Interviewer: What is the target?

Designer: FliS, a flagellar secretion chaperone from Desulfitibacter. The site spans several helices and their adjoining loops.

Interviewer: The target sequence is: MNAKLNAYKKNQVNTVSKEKLVLMLYDGAIKYLNKSLEVIDNNNPSEAHNHLISSQDIIIGLMSGINFEVGKLGEDLFNLYEYMHHRLVEANTTKDKDIVEEVLNMVKELREAWVQIIGTQKLQPKPYQDREAPATVAINQ

The starting minibinder, 81 residues long, is: MSKKKFKILSKEEAKEKWERLKKEFSKLIKEYKKKLKEVEENGGSDDDKEELKKIYKILINLNLDPDVFGILESFAEEIED

Structure prediction before any mutation:
Amino acid sequence: MNAKLNAYKKNQVNTVSKEKLVLMLYDGAIKYLNKSLEVIDNNNPSEAHNHLISSQDIIIGLMSGINFEVGKLGEDLFNLYEYMHHRLVEANTTKDKDIVEEVLNMVKELREAWVQIIGTQKLQPKPYQDREAPATVAINQ
Amino acid sequence: MSKKKFKILSKEEAKEKWERLKKEFSKLIKEYKKKLKEVEENGGSDDDKEELKKIYKILINLNLDPDVFGILESFAEEIED
């Protein structure tokens, strides 16, 4: 349909750091889980189903991105995502808000942990700062 | 196919694994910050800087295997505003 609109979406994601891509997935999952909670109470199971499927797809995406070369941390996180996915399938079958809220809280906690992790990038040392003293380094740059 | 097959964790097992995972994240972040402070105060060798990069890559690459970045992008593209 609209290739230019899709290109804009793709360019937006491509200009975001890789570290923030995971944060976007967590935020998306949180958004869909909240939307499902809003409509389960209104007896709208078709809309709740669609939102829960979207959140499940995001969890599957997160599982696909796990890097098992980092060892036990990767295995543990994968198992947690798998648990979350399984719980969401059950929540969708039963329309159980308590299960949706359980998973929502887990995603929020993971998001907060991820924010801490990506924050360490601002702490990395820089070899030098040519922007602060351009007059003294103009010969190199 | 080993134990990782996915035996779906019980609610108690998931809670235990999540608490353990939070501890390991905190431990790695604390070690990174401590090492970075020592390097900044005393001057860092190339080996010290490489160690810092290793810890940071473990934390960041945990959730983002570079070989599947395009798959993650496609999931992000499907998220509605």

Designer: All structures and outcomes here are computed predictions about the interface, not measurements.

Interviewer: The first trial changes the binder's Phe25 to Leu and Leu62 to Pro. Does that qualify as an improvement?

Designer: It doesn't; predicted binding falls, and the variant can't be placed reliably. Originally, Phe25 rests on the target's Leu73 and Ala113, while Leu62 makes a backbone hydrogen bond with the target's Asn67. Proline lacks an amide hydrogen and could disturb that pairing, though the lost aromatic ring may also matter.

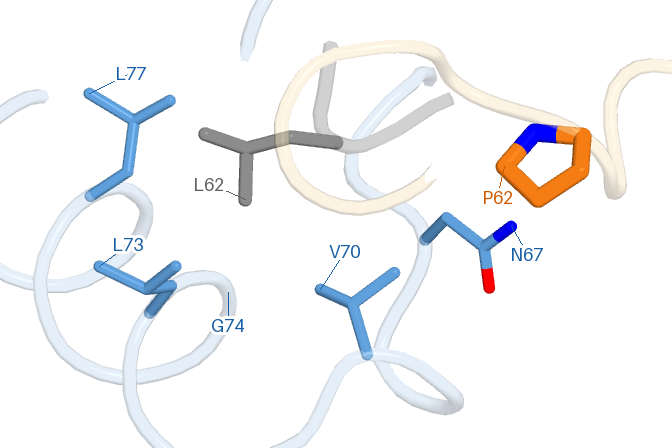
Leu62 to Pro, overlaid on the earlier pose near target Asn67 and Leu73, with the old side chain gray, the new orange and target residues blue. Throughout, dashed lines are the polar contacts of just the one model drawn; the text goes by what most predictions agree on, which may be fewer bonds.

Interviewer: Which way does binding move with Ile58 to Thr, Asp65 to Gln, Glu77 to Thr and Glu78 to Ser?

Designer: Nowhere much; the prediction is about level, so the starting design remains the current lead. Gln65 keeps the backbone bond to the target's Gly65 and adds a hydrogen bond to its Ser64 backbone. The other three positions hardly reach the target, which may explain their tolerance.

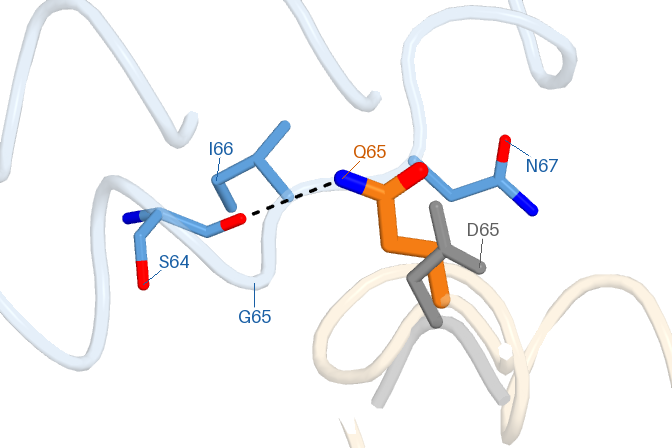
Asp65 to Gln beside target Ser64, Gly65 and Asn67.

Interviewer: With Glu40 to Lys, Ile60 to Val, Leu72 to Phe and Ile79 to Asp, does it bind more or less avidly?

Designer: Less avidly, by prediction, with an uncertain pose. In the current lead, binder Leu72 and Ile79 share a greasy patch around the target's Leu25. A bulky ring might crowd it, and a carboxylate would be costly to bury, but neither replacement is isolated.

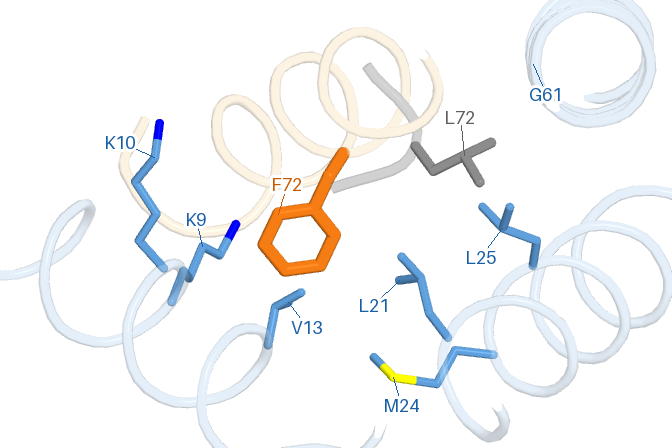
Leu72 to Phe, overlaid on the earlier pose near target Leu21, Leu25 and Gly61.

Interviewer: Suppose we introduce Ile8 to Phe and Leu21 to Asn. What happens?

Designer: Modelled binding decreases, and no dependable arrangement emerges. Binder Ile8 lies against the target's Glu82 and His86, and binder Leu21 against its Leu73 and Leu77. Polar asparagine is plausibly a poor partner for those leucines.

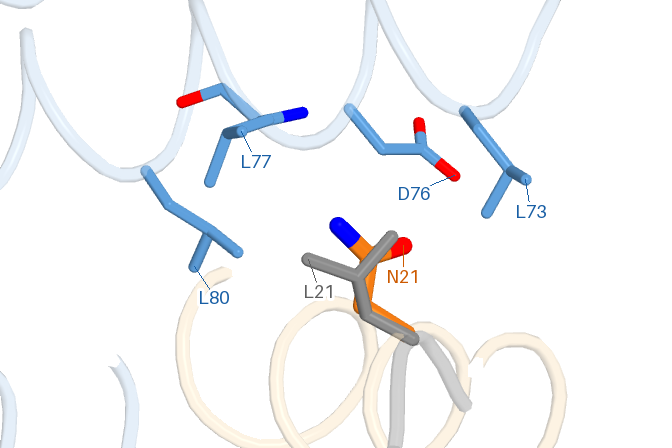
Leu21 to Asn with target Leu73, Leu77 and Leu80.

Interviewer: Better, worse or a tie: Lys11 to Met, Ala14 to Gly, Leu36 to Ile and Phe69 to Tyr?

Designer: Predicted worse, with the placement in doubt. Binder Ala14 touches the target's Tyr83, and Phe69 sits against its Lys18 and Leu21. Glycine could loosen the helix, and tyrosine's hydroxyl might fit poorly. Removing Lys11's charge near the target's Arg87 doesn't rescue the set.

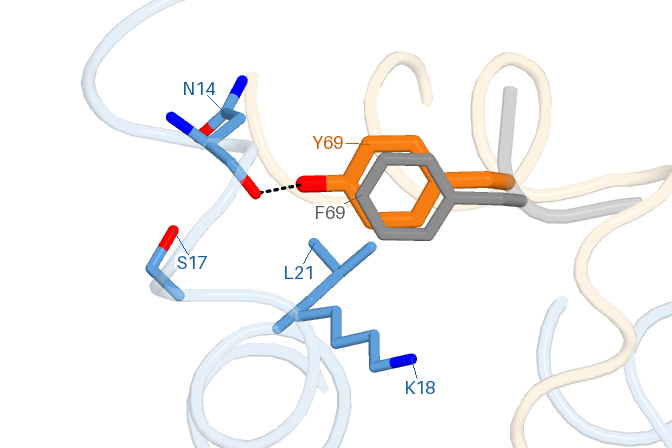
Phe69 to Tyr near target Ser17, Lys18 and Leu21.

Interviewer: Do Leu64 to Lys and Glu73 to Asp qualify as a gain?

Designer: They don't; expected binding drops, and the pose is unresolved. Binder Leu64 nestles against the target's Lys18 and Val22, where a lysine could meet both repulsion and nonpolar surroundings. Shortening Glu73 might also cost its contact with the target's Val13.

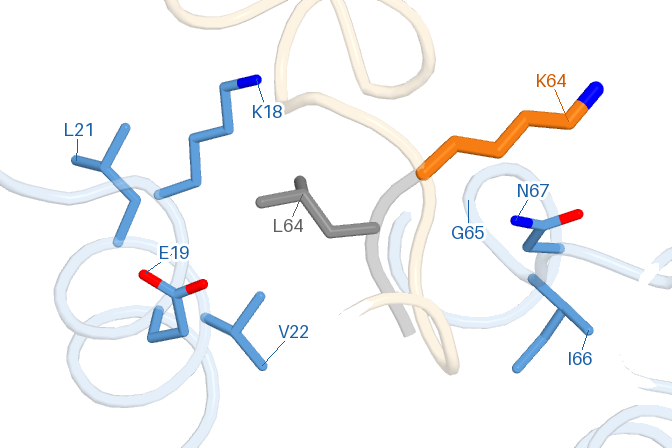
Leu64 to Lys near target Lys18 and Val22.

Interviewer: Where does binding go with Val68 to Ile and Ile79 to Leu?

Designer: Downward in the prediction, without a trustworthy pose. Binder Val68 meets the target's Gly65, and Ile79 its Leu25, Gly28 and Ile58. Both replacements are conservative, so shape may matter, but the contacts don't settle it.

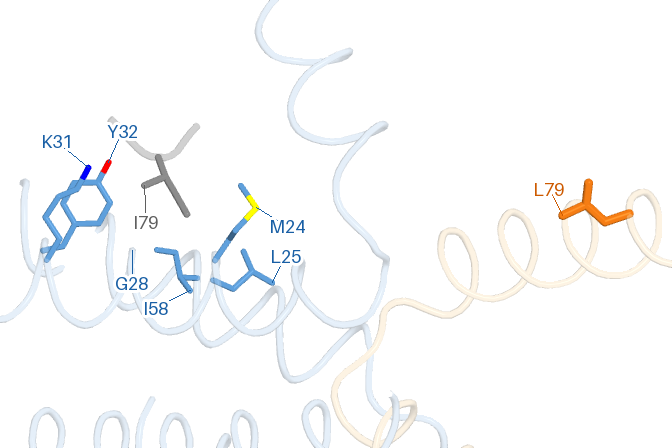
Ile79 to Leu, overlaid on the earlier pose near target Leu25, Gly28 and Ile58.

Interviewer: More or less avid with Leu9 to Phe, Leu62 to Asp, Ala76 to Met and Ile79 to Val?

Designer: Predicted less avid, with no clear docking position. Aspartate would put charge where binder Leu62 meets the target's Leu73 and Leu77. The others resize side chains near the target's Tyr83 and Leu25, so blame may be shared.

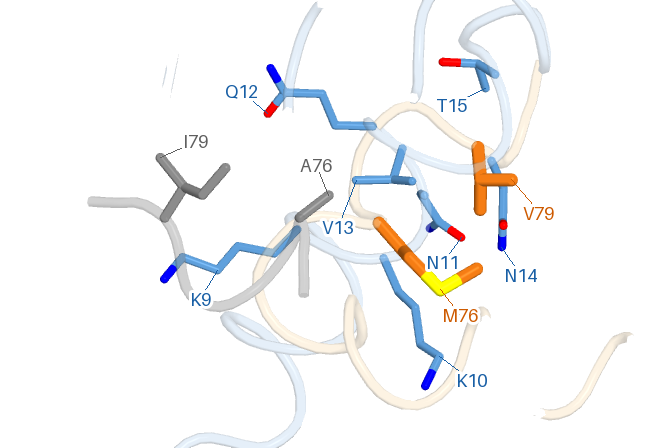
Ile79 to Val and Ala76 to Met, overlaid on the earlier pose, with target Lys9 through Thr15 drawn.

Interviewer: What happens on introducing Glu40 to Asp and Leu59 to Pro?

Designer: Computed binding decreases, and the complex becomes uncertain. Binder Glu40 only grazes the target, whereas Leu59 leans on the target's Ile117 from within a helix. Proline tends to break helices, making it the likelier culprit.

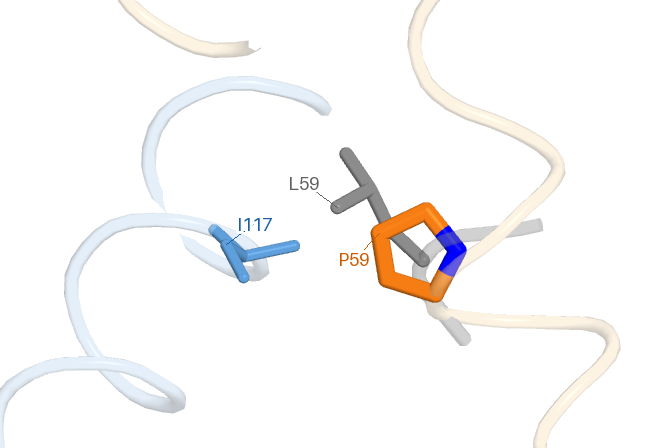
Leu59 to Pro beside target Ile117.

Interviewer: How would you tag Lys17 to Tyr, Tyr32 to His, Glu40 to Lys and Tyr56 to Phe?

Designer: Worse, as predicted, and the pose is unreliable. The set removes the groups behind binder Lys17's salt bridge to the target's Asp76 and, probably, Tyr56's hydrogen bond to its Gln121. It also shrinks the ring against the target's Thr120. Any of these could contribute.

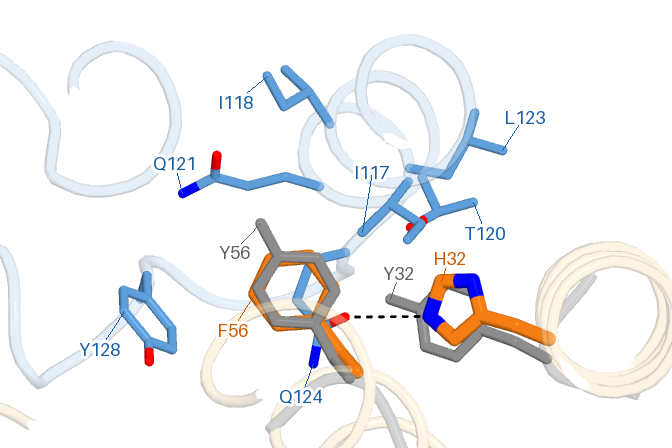
Tyr56 to Phe and Tyr32 to His near target Thr120, Gln121 and Gln124.

Interviewer: Do Ala14 to Met and Arg20 to Lys count as an improvement?

Designer: They don't; modelled binding falls, with no settled placement. Methionine may be too large where binder Ala14 meets the target's Tyr83. Arg20 forms a salt bridge with the target's Asp76, which lysine could in principle keep.

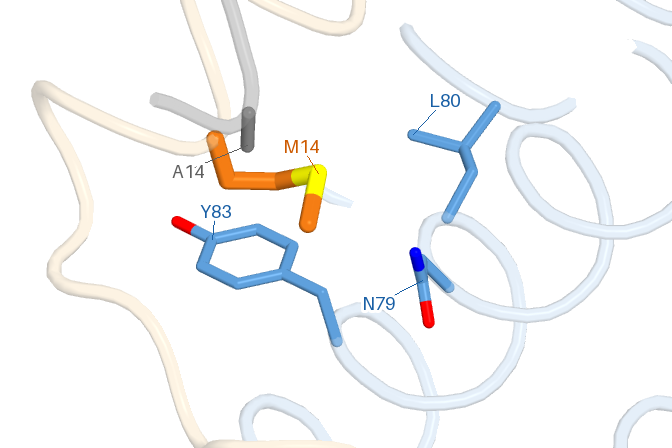
Ala14 to Met near target Asn79, Leu80 and Tyr83.

Interviewer: Which direction for Asn63 to Asp, Val68 to Asn, Leu72 to Ile and Ile79 to Phe?

Designer: Downward, the prediction says, though the geometry is doubtful. Binder Asn63 tucks against the target's Val22 and Trp114, hydrogen bonding to its Tyr26 and Tyr81. That enclosed spot probably suits a neutral amide better than a charge, but three nonpolar contacts change too.

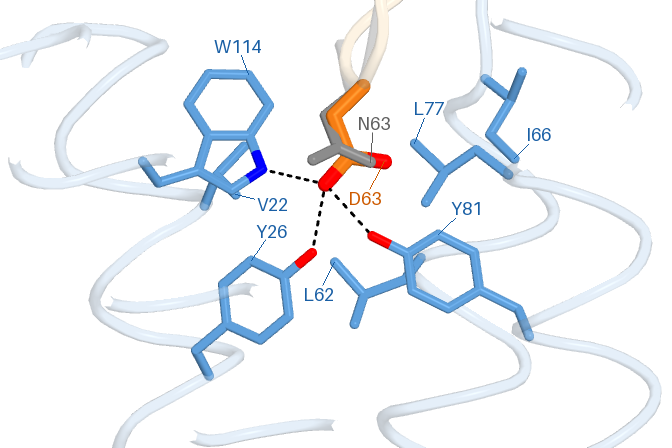
Asn63 to Asp among target Val22, Tyr26, Tyr81 and Trp114.

Interviewer: With Arg20 to Tyr and Glu80 to Ile, is binding more or less avid?

Designer: More avid, by prediction, and this becomes the current lead. Binder Glu80 made backbone hydrogen bonds with the target's Lys31 and Tyr32; isoleucine instead covers its Leu25 and Gly28. Tyr20 gives up the salt bridge to the target's Asp76 but also removes a positive charge near its Lys72. Added nonpolar contact plausibly helps, though the pair shares the credit.

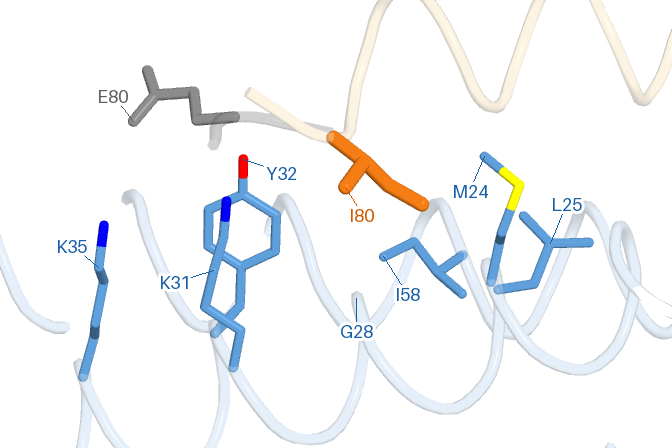
Glu80 to Ile near target Met24, Leu25 and Gly28.

Interviewer: Suppose we introduce Ile8 to Tyr, Tyr32 to Thr, Leu59 to Tyr and Ile79 to Thr?

Designer: Predicted binding decreases sharply. Binder position 8 loses the target's Glu82 and Tyr83, position 32 loses a hydrogen bond to its Thr120 backbone, and position 79 loses its Ser54 and Asp57. Tyr59 still meets the target's Ile117. Several weakened contacts probably add up.

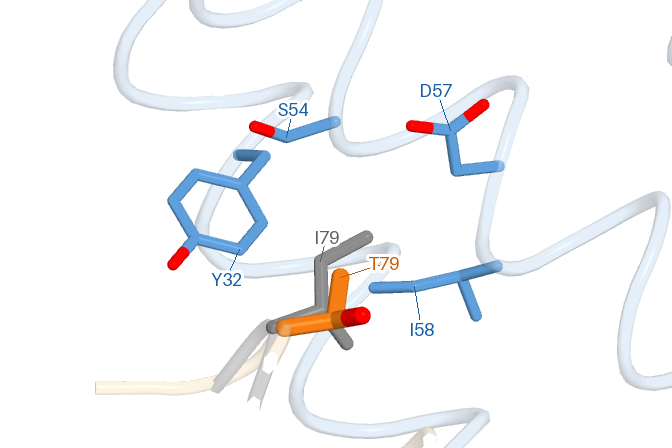
Ile79 to Thr with target Tyr32, Ser54, Asp57 and Ile58.

Interviewer: Better, worse or a tie for Ile60 to His and Leu64 to Val?

Designer: Predicted better, so both carry forward. Binder Ile60 rested on the target's Glu19 and Trp114; histidine hydrogen bonds to its Glu19, Thr120 and Ile117 backbone. Val64 keeps contact with the target's Lys18 and Val22. Satisfying those polar groups may drive the gain, although histidine isn't tested alone.

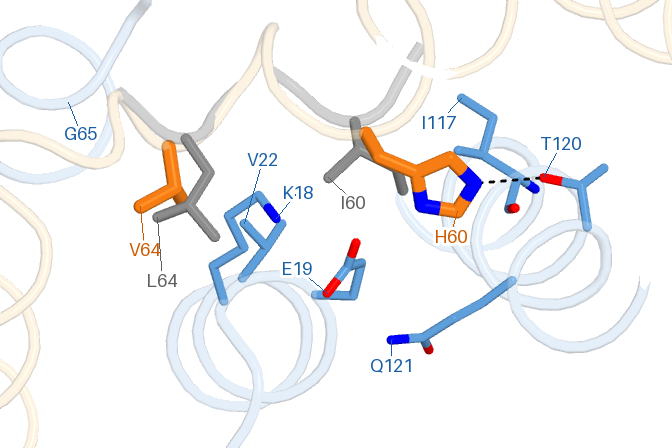
Ile60 to His and Leu64 to Val near target Lys18, Glu19, Val22 and Thr120.

Interviewer: Do Lys7 to Gly, Leu62 to Val, Glu73 to Lys and Glu77 to Lys qualify as a gain?

Designer: They qualify; expected binding rises, and all four are kept. Binder positions 73 and 77 had little or no contact, but both lysines hydrogen bond to the target's Asn14, perhaps thanks to their reach. Val62 loses the target's Leu77 while keeping its Val70, Leu73, Trp114 and the Asn67 backbone bond. Gly7 merely brushes the target.

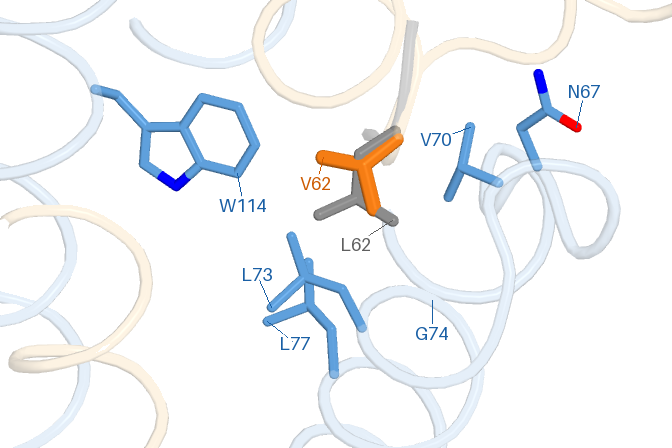
Leu62 to Val near target Asn67, Val70, Leu73 and Trp114.

Interviewer: Which design comes out best overall?

Designer: That one, with a confident interface and predicted binding far better than the start: MSKKKFGILSKEEAKEKWEYLKKEFSKLIKEYKKKLKEVEENGGSDDDKEELKKIYKILHNVNVDPDVFGILKSFAKEIID

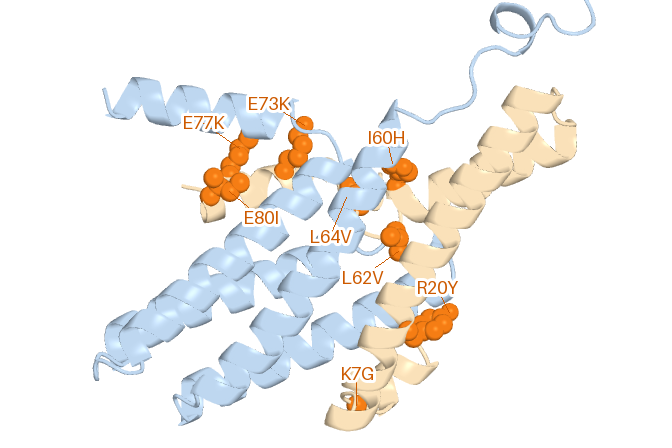
The final complex, target pale blue and binder pale orange, with side chains that differ from the start as orange spheres.

Interviewer: So what does this target want?

Designer: The predictions favor two nonpolar faces joined by a closely fitted loop. On one, binder Trp18, Leu21, Phe25 and Leu59 cover the target's Leu73, Leu77, Leu80, Leu110 and Ile117, with small Ala14 against its Tyr83. On the other, binder Phe69, Leu72, Phe75, Ile79 and Ile80 cover the target's Leu21, Met24, Leu25 and Ile58. The binder's loop favors nonpolar residues at 62 and 64, neutral Asn63, and backbone pairing with the target's Gly65 and Asn67.

Polar contacts complete the fit: binder His60 to the target's Glu19 and Thr120, Tyr32 and Tyr56 to its Leu123 backbone and Gln124, Lys17 and Lys22 to its Asp76 and Glu109, and Lys73 and Lys77 to its Asn14.

The predictions discourage proline at binder positions 59 or 62, charge at 62 through 64, polar residues on the nonpolar faces, and replacing Ala14 or Ile79. Since replacements always come in groups, each preference remains an inference.